Q: The target is a STAS domain-containing protein from Acetobacteraceae.

Target sequence: MGGVLMASSSLLREHGTSSSSKVDATPSDPAVCLTLPERLDTSAAFALKEMIAKGRKQAGAGKVHLDASGVTYIGGLCLQILIASGCPFVAPSEQIREAYVLFGASEFLSELPMPPKEQ

Starting minibinder: SLFEVFMNTMEEFIRFLENQMKMQPVSESTKREVRRNKRRFRRMRREGPRVPYSAMVRVFKALISIIKKILL

This is the structural model for those sequences.
């Protein structure tokens, strides 16, 4: 009967810093960062959806961030996919910001704090 | 025009949703939600540029919520 509880004593070690805790991914930083292509037109919609889905799988309980600094064009369909994703931007381009305003979706525009981080 | 940008975007989105629903099982309630919003979209298109911006944004947002159910 006592063997079931032996695991409860193994983590009461000294510093609380342990290398054994890194076997699986943790739901903390760093996040998966997806670099968006220059043109997010209608033809890019399926690939964008797949990229986000893959990034979410990769992140598990972690976050997926969007690097949109290179985006020079975004169509309405790709915008809706980004909004539906709920992923915050590391670096939205001006074209991205203007699209959110145009469609009345500014409440969905979520940005990470600046300046850029190595993540 | 802004009205035409919204109408084209919503049409492309509805087509995208319908294609995605062919690729995976979708609940009857989700199918009904898509049909309802497709009807709303068609009604707005018939009304023309008089449709208020806020009404277009509302449908735009309703379509986004559906894709959250389908995408992941």
């Amino acid at each position: 009967m006592g063997g079931v509880l032996m695991a409860s004593s193994s983590l009461l070690r000294e510093h609380g810093t342990s290398s054994s805790s890194k076997v699986d991914a943790t739901p903390s930083d760093p996040a998966v960062c997806l670099t968006l292509p220059e043109r997010l037109d209608t033809s890019a919609a399926f690939a964008l959806k797949e990229m986000i889905a893959k990034g979410r799988k990769q992140a598990g309980a972690g976050k997926v961030h969007l690097d949109a600094s290179g985006v020079t064009y975004i169509g309405g369909l790709c915008l809706q996919i980004l909004i539906a994703s709920g992923c915050p931007f590391v670096a939205p381009s001006e074209q991205i910001r203007e699209a959110y305003v145009l469609f009345g979706a500014s409440e969905f525009l979520s940005e990470l704090p600046m300046p850029p981080k190595e993540q | 025009s802004l009205f035409e940008v919204f109408m084209n975007t919503m049409e492309e989105f509805i087509r995208f949703l319908e294609n995605q629903m062919k690729m995976q099982p979708v609940s009857e309630s989700t199918k009904r939600e898509v049909r309802r919003n497709k009807r709303r979209f068609r009604r707005m298109r018939r009304e023309g540029p008089r449709v208020p911006y806020s009404a277009m944004v509302r449908v735009f947002k309703a379509l986004i919520s559906i894709i959250k159910k389908i995408l992941l």

A: All structures and binding outcomes here are computed predictions, not measurements.

Q: Does the swap I64D leave the binder's predicted binding better or worse than at the start?

A: Far worse. Ile64, on the binder's third helix, rests against the target's Gln80, Ile83 and Ala84. With aspartate, no reliable complex is predicted, probably because burying a charge against this largely nonpolar patch is costly. The starting design remains the reference, the design to beat.

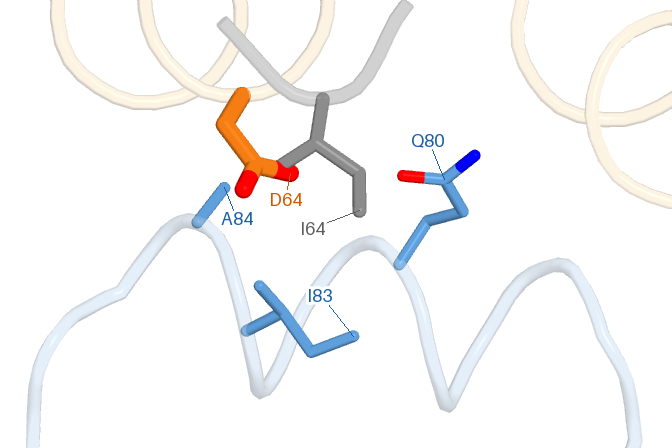
I64D beside the target's Gln80, Ile83 and Ala84, with the old side chain gray, the new one orange and target residues blue. In every panel, a dashed line is a polar contact in that particular model; the text counts only contacts that most of the models share.

Q: Does E12N, on the binder's first helix, raise predicted binding?

A: It does, greatly. Glutamate and asparagine both touch and hydrogen-bond to the target's Thr42. Elsewhere, binder Phe60 gains target Gly76 and binder Ile67 gains target Gln80, while binder Phe13 and Met23 lose target Gln80 and Phe46, respectively. A shorter, neutral side chain may suit this spot, though the contacts don't explain so large a gain. This candidate becomes the reference.

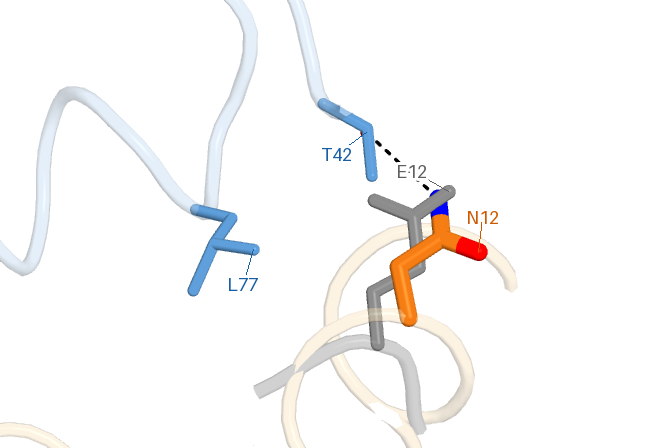
E12N with the target's Thr42 and Leu77.

Q: With I67W added, is modelled binding stronger or weaker?

A: Weaker. Ile67, on the binder's third helix, meets the target's Gln80, Ile81 and Ala84. Tryptophan keeps Ala84 but trades the others for target Lys49, and binder Asn12 loses its hydrogen bond to target Thr42. The bulky ring may shift how the binder sits.

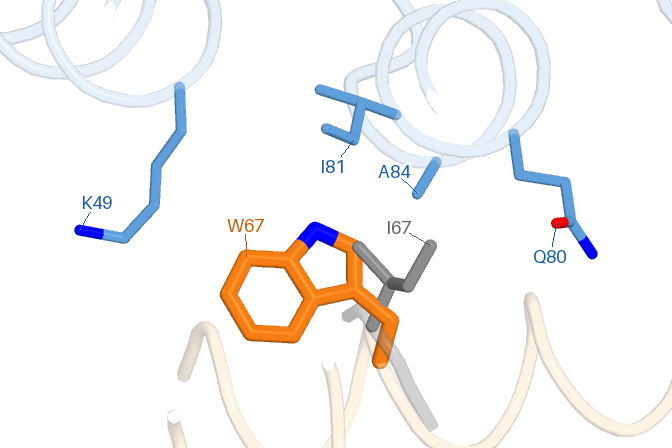
I67W among the target's Lys49, Gln80, Ile81 and Ala84.

Q: Is F13Y predicted to bind better or worse than the reference?

A: Neither; it looks about equal. Phe13, on the binder's first helix, touches the target's Leu77. Tyrosine keeps that contact and also reaches target Gln80, with no evident benefit, so the swap is not carried forward.

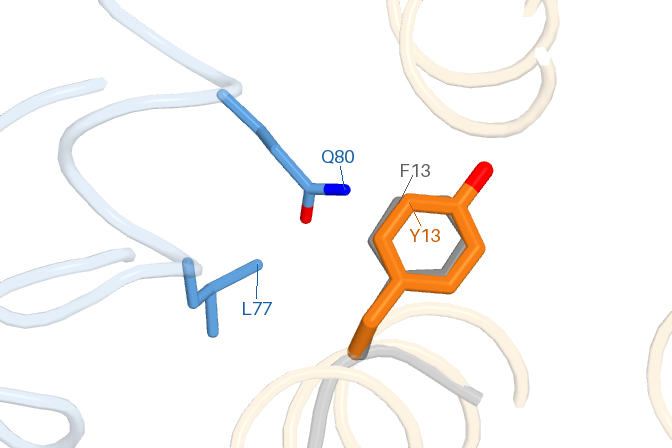
F13Y next to the target's Leu77 and Gln80.

Q: Say whether F6Y raises expected binding.

A: It doesn't; it lowers it sharply. Phe6, on the binder's first helix, lies against the target's Phe103. Tyrosine stays there and adds a hydrogen bond to that residue's backbone. However, binder Tyr53 loses its bonds to the backbone of target Val101 and Leu102, and binder Val57 leaves target Gly104. The new hydroxyl seems to disrupt more than it contributes.

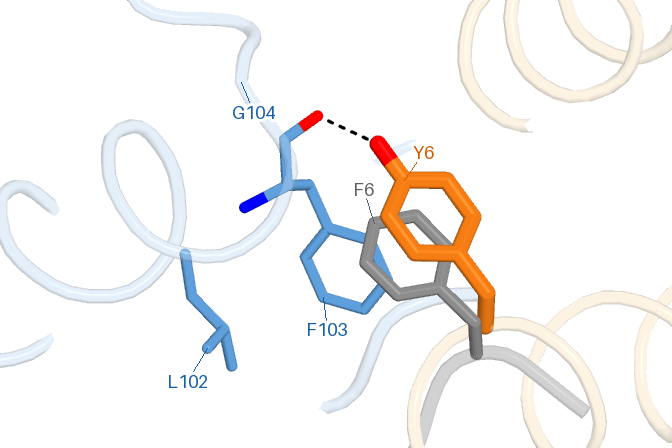
F6Y with the target's Leu102, Phe103 and Gly104.

Q: Which word fits the predicted binding of T9Y, stronger or weaker?

A: Weaker, by a wide margin. Thr9, on the binder's first helix, fits against the target's Gly76 and Phe103. Tyrosine extends to target Gly75 and Leu79 as well, but binder Asn12 parts from target Thr42, and binder Phe16 from target Phe46. A large ring here may wedge the helix out of position.

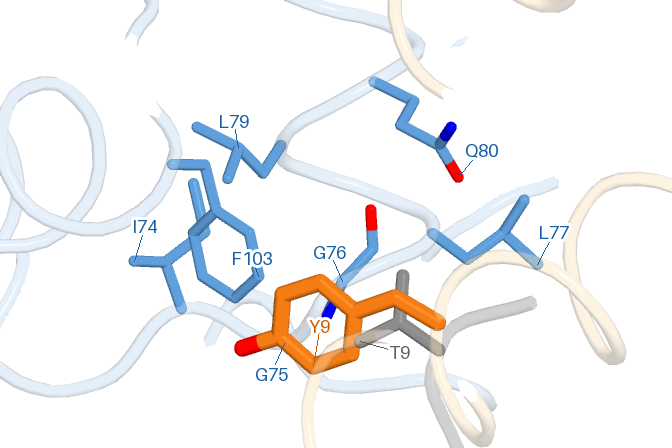
T9Y near the target's Gly75, Gly76, Leu79 and Phe103.

Q: Tell me whether L71W leaves computed binding better or worse.

A: Worse. Leu71, at the end of the binder's third helix, touches the target's Lys49, and tryptophan adds target Ile81 and Ala84. Among other shifts, binder Phe16, Phe60 and Ile67 lose target Phe46, Gly76 and Gln80, respectively. The extra bulk appears to come at the expense of packing elsewhere.

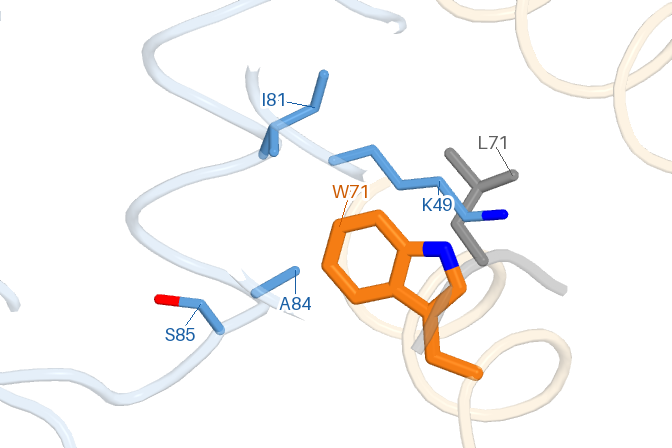
L71W alongside the target's Lys49, Ile81, Ala84 and Ser85.

Q: Does F16V increase predicted affinity?

A: No, it reduces it greatly. Phe16, on the binder's first helix, spans the target's Ala45, Phe46 and Leu77. The valine candidate cannot be placed on the target with confidence, plausibly because its short side chain leaves that hydrophobic surface uncovered.

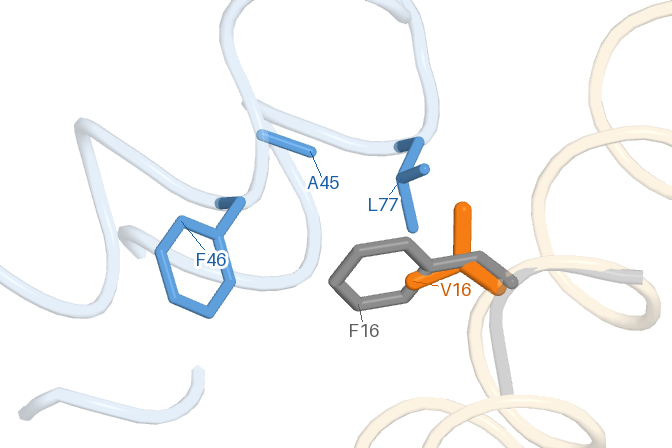
F16V laid onto the reference's pose, with the target's Ala45, Phe46 and Leu77.

Q: Is V57E expected to make binding stronger or weaker?

A: Much weaker. Val57, on the binder's third helix, sits against Gly104 in a target loop. Glutamate leaves the binding arrangement uncertain. Packing on glycine means approaching the backbone closely, which probably suits a compact nonpolar group better than a long, charged one.

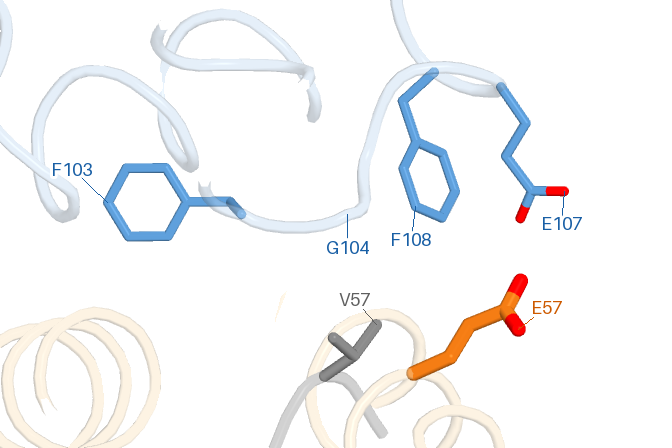
V57E with the target's Phe103, Gly104, Glu107 and Phe108.

Q: Does V5W come out better or worse than the reference in modelled binding?

A: Far worse. Val5, early in the binder's first helix, contacts the target's Phe103. No dependable complex emerges with tryptophan, whose double ring may be too large for the space.

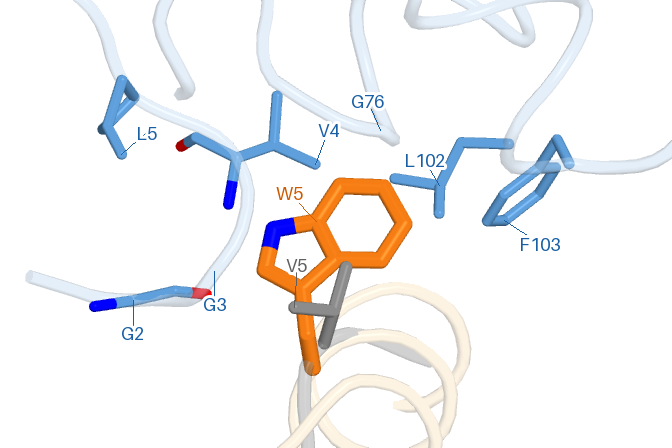
V5W near the target's Leu5, Gly76, Leu102 and Phe103.

Q: Say whether F6L improves predicted binding.

A: It doesn't; binding falls steeply. Leucine replaces the ring that binder Phe6 sets against target Phe103, and the binder's placement becomes unreliable. Leucine is hydrophobic too, so the ring's size or flat shape probably matters.

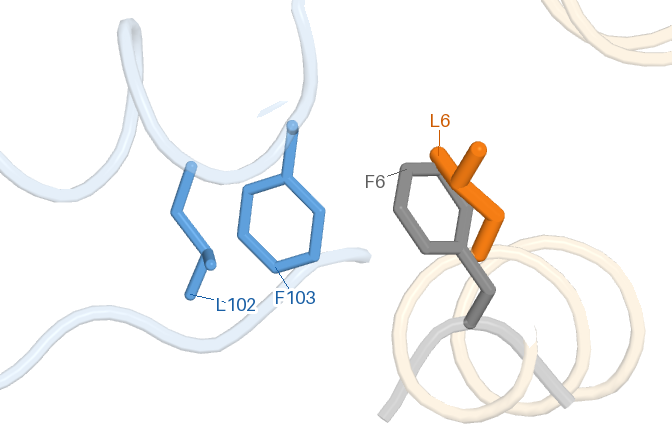
F6L beside the target's Leu102 and Phe103.

Q: For V5M, is computed binding stronger or weaker?

A: Neither; about equal. Methionine preserves binder Val5's contact with the target's Phe103 and reaches target Leu102 too. Its flexible, nonpolar chain may adapt where tryptophan cannot, but with no clear advantage, the reference keeps valine.

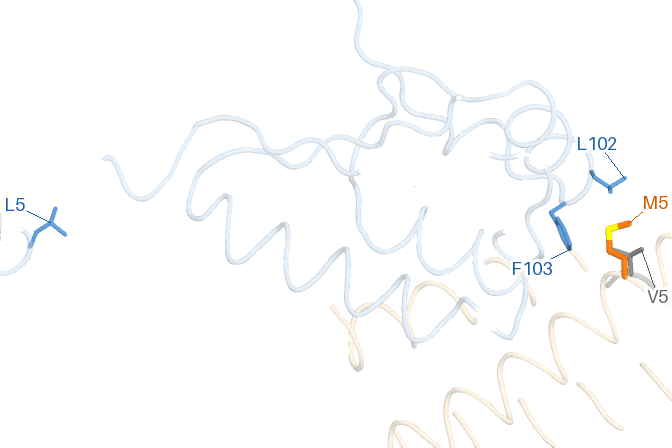
V5M with the target's Leu5, Leu102 and Phe103.

Q: At the same position, is V5N predicted to bind better or worse?

A: Far worse. Where binder Val5 offers the target's Phe103 a nonpolar surface, asparagine brings a polar amide, and no convincing bound arrangement results. Together, the swaps here suggest a need for a hydrophobic side chain of modest bulk.

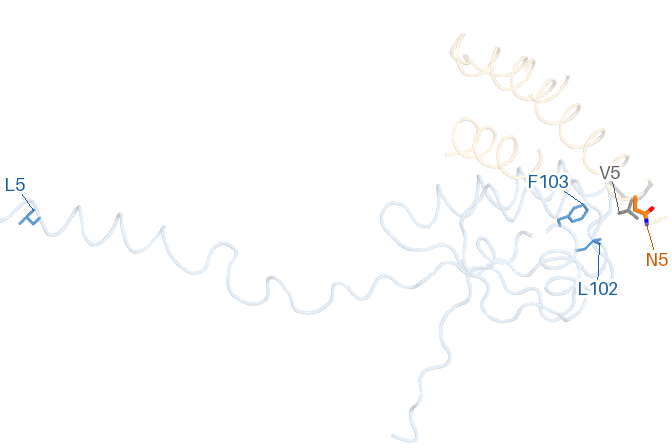
V5N with the target's Leu5, Leu102 and Phe103.

Q: Does Y53F raise modelled binding?

A: No, it lowers it greatly. Tyr53, on the binder's third helix, hydrogen-bonds to the backbone of the target's Val101, Leu102 and Gly104. Phenylalanine lacks the hydroxyl and merely touches Gly104, while binder Val57 and Phe60 lose target Gly104 and Gly76, respectively. The hydroxyl likely anchors this end of the helix.

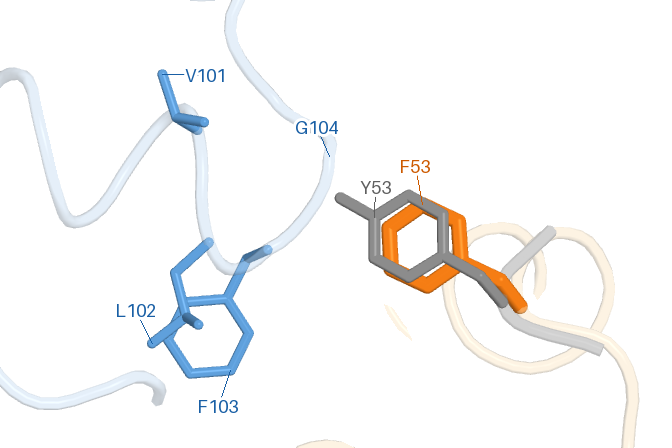
Y53F by the target's Val101, Leu102, Phe103 and Gly104.

Q: Pick the word for K68I's predicted binding: stronger or weaker?

A: Weaker, and by a lot. Lys68, on the binder's third helix, leans on the target's Ala84, and with isoleucine the complex is no longer confidently modelled. That contact alone doesn't explain the drop, since isoleucine could also pack against alanine.

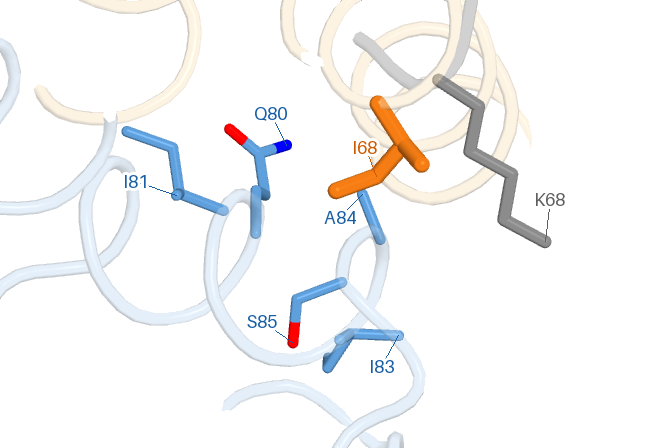
K68I laid onto the reference's pose, with the target's Ile83, Ala84 and Ser85.

Q: Tell me whether F6I leaves expected binding better or worse.

A: Far worse. With isoleucine replacing binder Phe6 opposite the target's Phe103, there is no trustworthy placement. Given the leucine and tyrosine results, this position seems to prefer an aromatic ring without a hydroxyl.

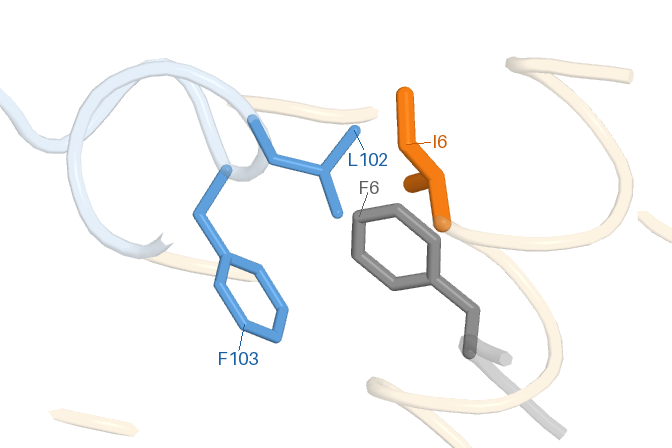
F6I beside the target's Leu102 and Phe103.

Q: Does Y53W lift predicted affinity?

A: It doesn't; it cuts it severely, and the binder's position on the target is unresolved. Tryptophan can donate a hydrogen bond, but its size and geometry probably cannot reproduce binder Tyr53's bonds to the backbone of target Val101, Leu102 and Gly104.

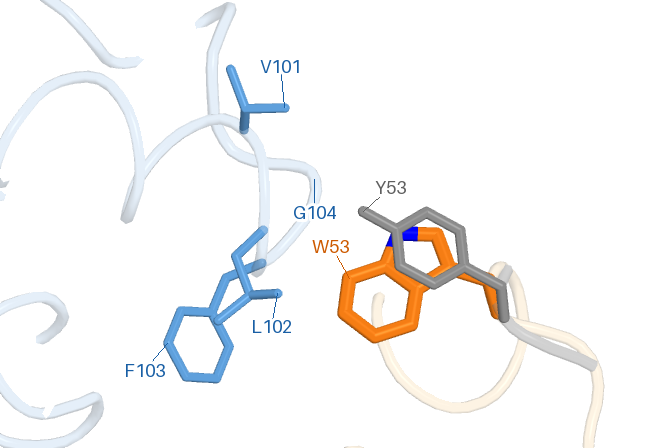
Y53W laid onto the reference's pose, with the target's Val101, Leu102, Phe103 and Gly104.

Q: Is modelled binding stronger or weaker with F60V?

A: Much weaker. Phe60, on the binder's third helix, nestles among the target's Gly76, Leu79, Gln80 and Phe103, and its backbone hydrogen-bonds to Gln80. Valine yields no reliable complex, presumably because it leaves a gap in the middle of the interface.

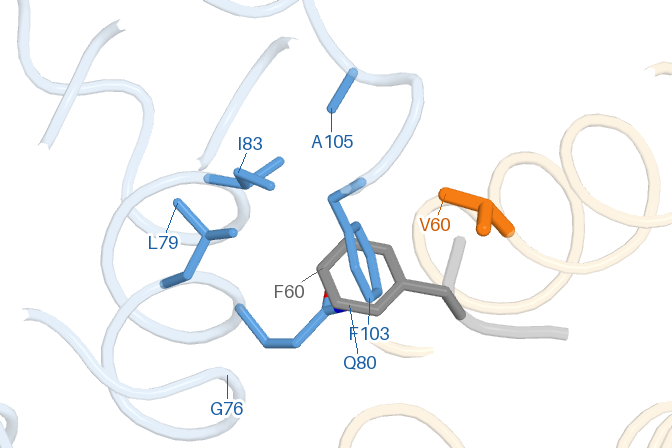
F60V among the target's Gly76, Leu79, Gln80 and Phe103.

Q: Does F13S leave predicted binding better or worse than the reference?

A: Better. Binder Phe13's contact with target Leu77 gives way to a hydrogen bond from serine to target Gln80. Binder Asn12 now touches Leu77, binder Phe16 trades target Phe46 for Lys49, and binder Met23 regains Phe46, though binder Leu72 loses target Ala84 and Ser85. Since tyrosine touches Gln80 without benefit, the gain may come from the new bond or the room a small residue leaves. This candidate becomes the reference.

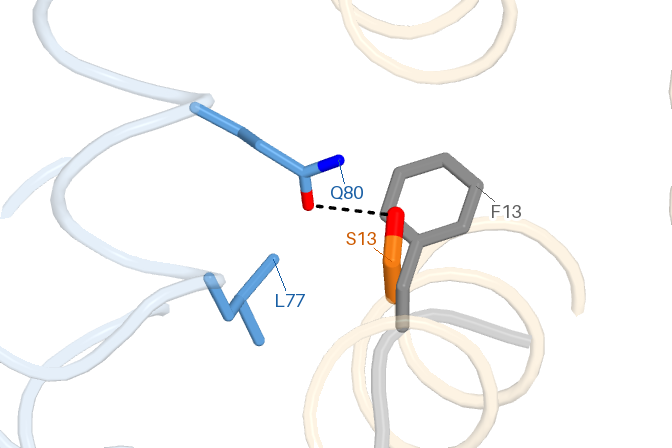
F13S next to the target's Leu77 and Gln80.

Q: Which design ranks best overall?

A: The one carrying E12N and F13S. It is predicted to bind far better than the start, with a confidently modelled interface.

Its sequence: SLFEVFMNTMENSIRFLENQMKMQPVSESTKREVRRNKRRFRRMRREGPRVPYSAMVRVFKALISIIKKILL

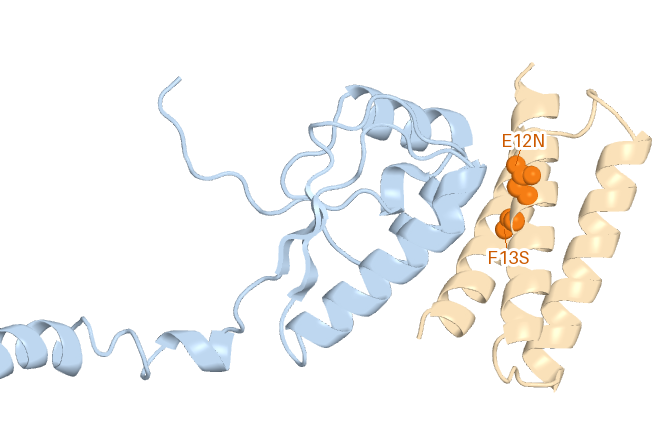
The whole final complex, with the target pale blue, the binder pale orange and the binder's Asn12 and Ser13 side chains as orange spheres.

Q: What does this target want from a binder?

A: The predictions favor a well-fitted hydrophobic face across the binder's first and third helices. Binder Phe6 and Phe60 meet target Phe103, binder Phe16 covers the patch around target Ala45 and Leu77, and binder Ile64 lies on target Ile83 and Ala84. Modestly sized nonpolar residues suit binder positions 5 and 57, with methionine tolerated at 5.

They also favor particular polar groups: binder Tyr53 bonding to the target backbone at Val101, Leu102 and Gly104, a neutral Asn12 facing target Thr42, and a small Ser13 reaching target Gln80. Lysine is preferred to isoleucine at binder position 68, for unclear reasons.

On the binder, the predictions argue against negative charge at 57 or 64, a polar amide at 5, smaller aliphatic replacements for the rings at 6, 16 and 60, a hydroxyl at 6, and other aromatics at 53. Large rings at 5, 9, 67 and 71 also fare poorly, even where they add local contacts, so a swap is best judged by its effect on the whole interface.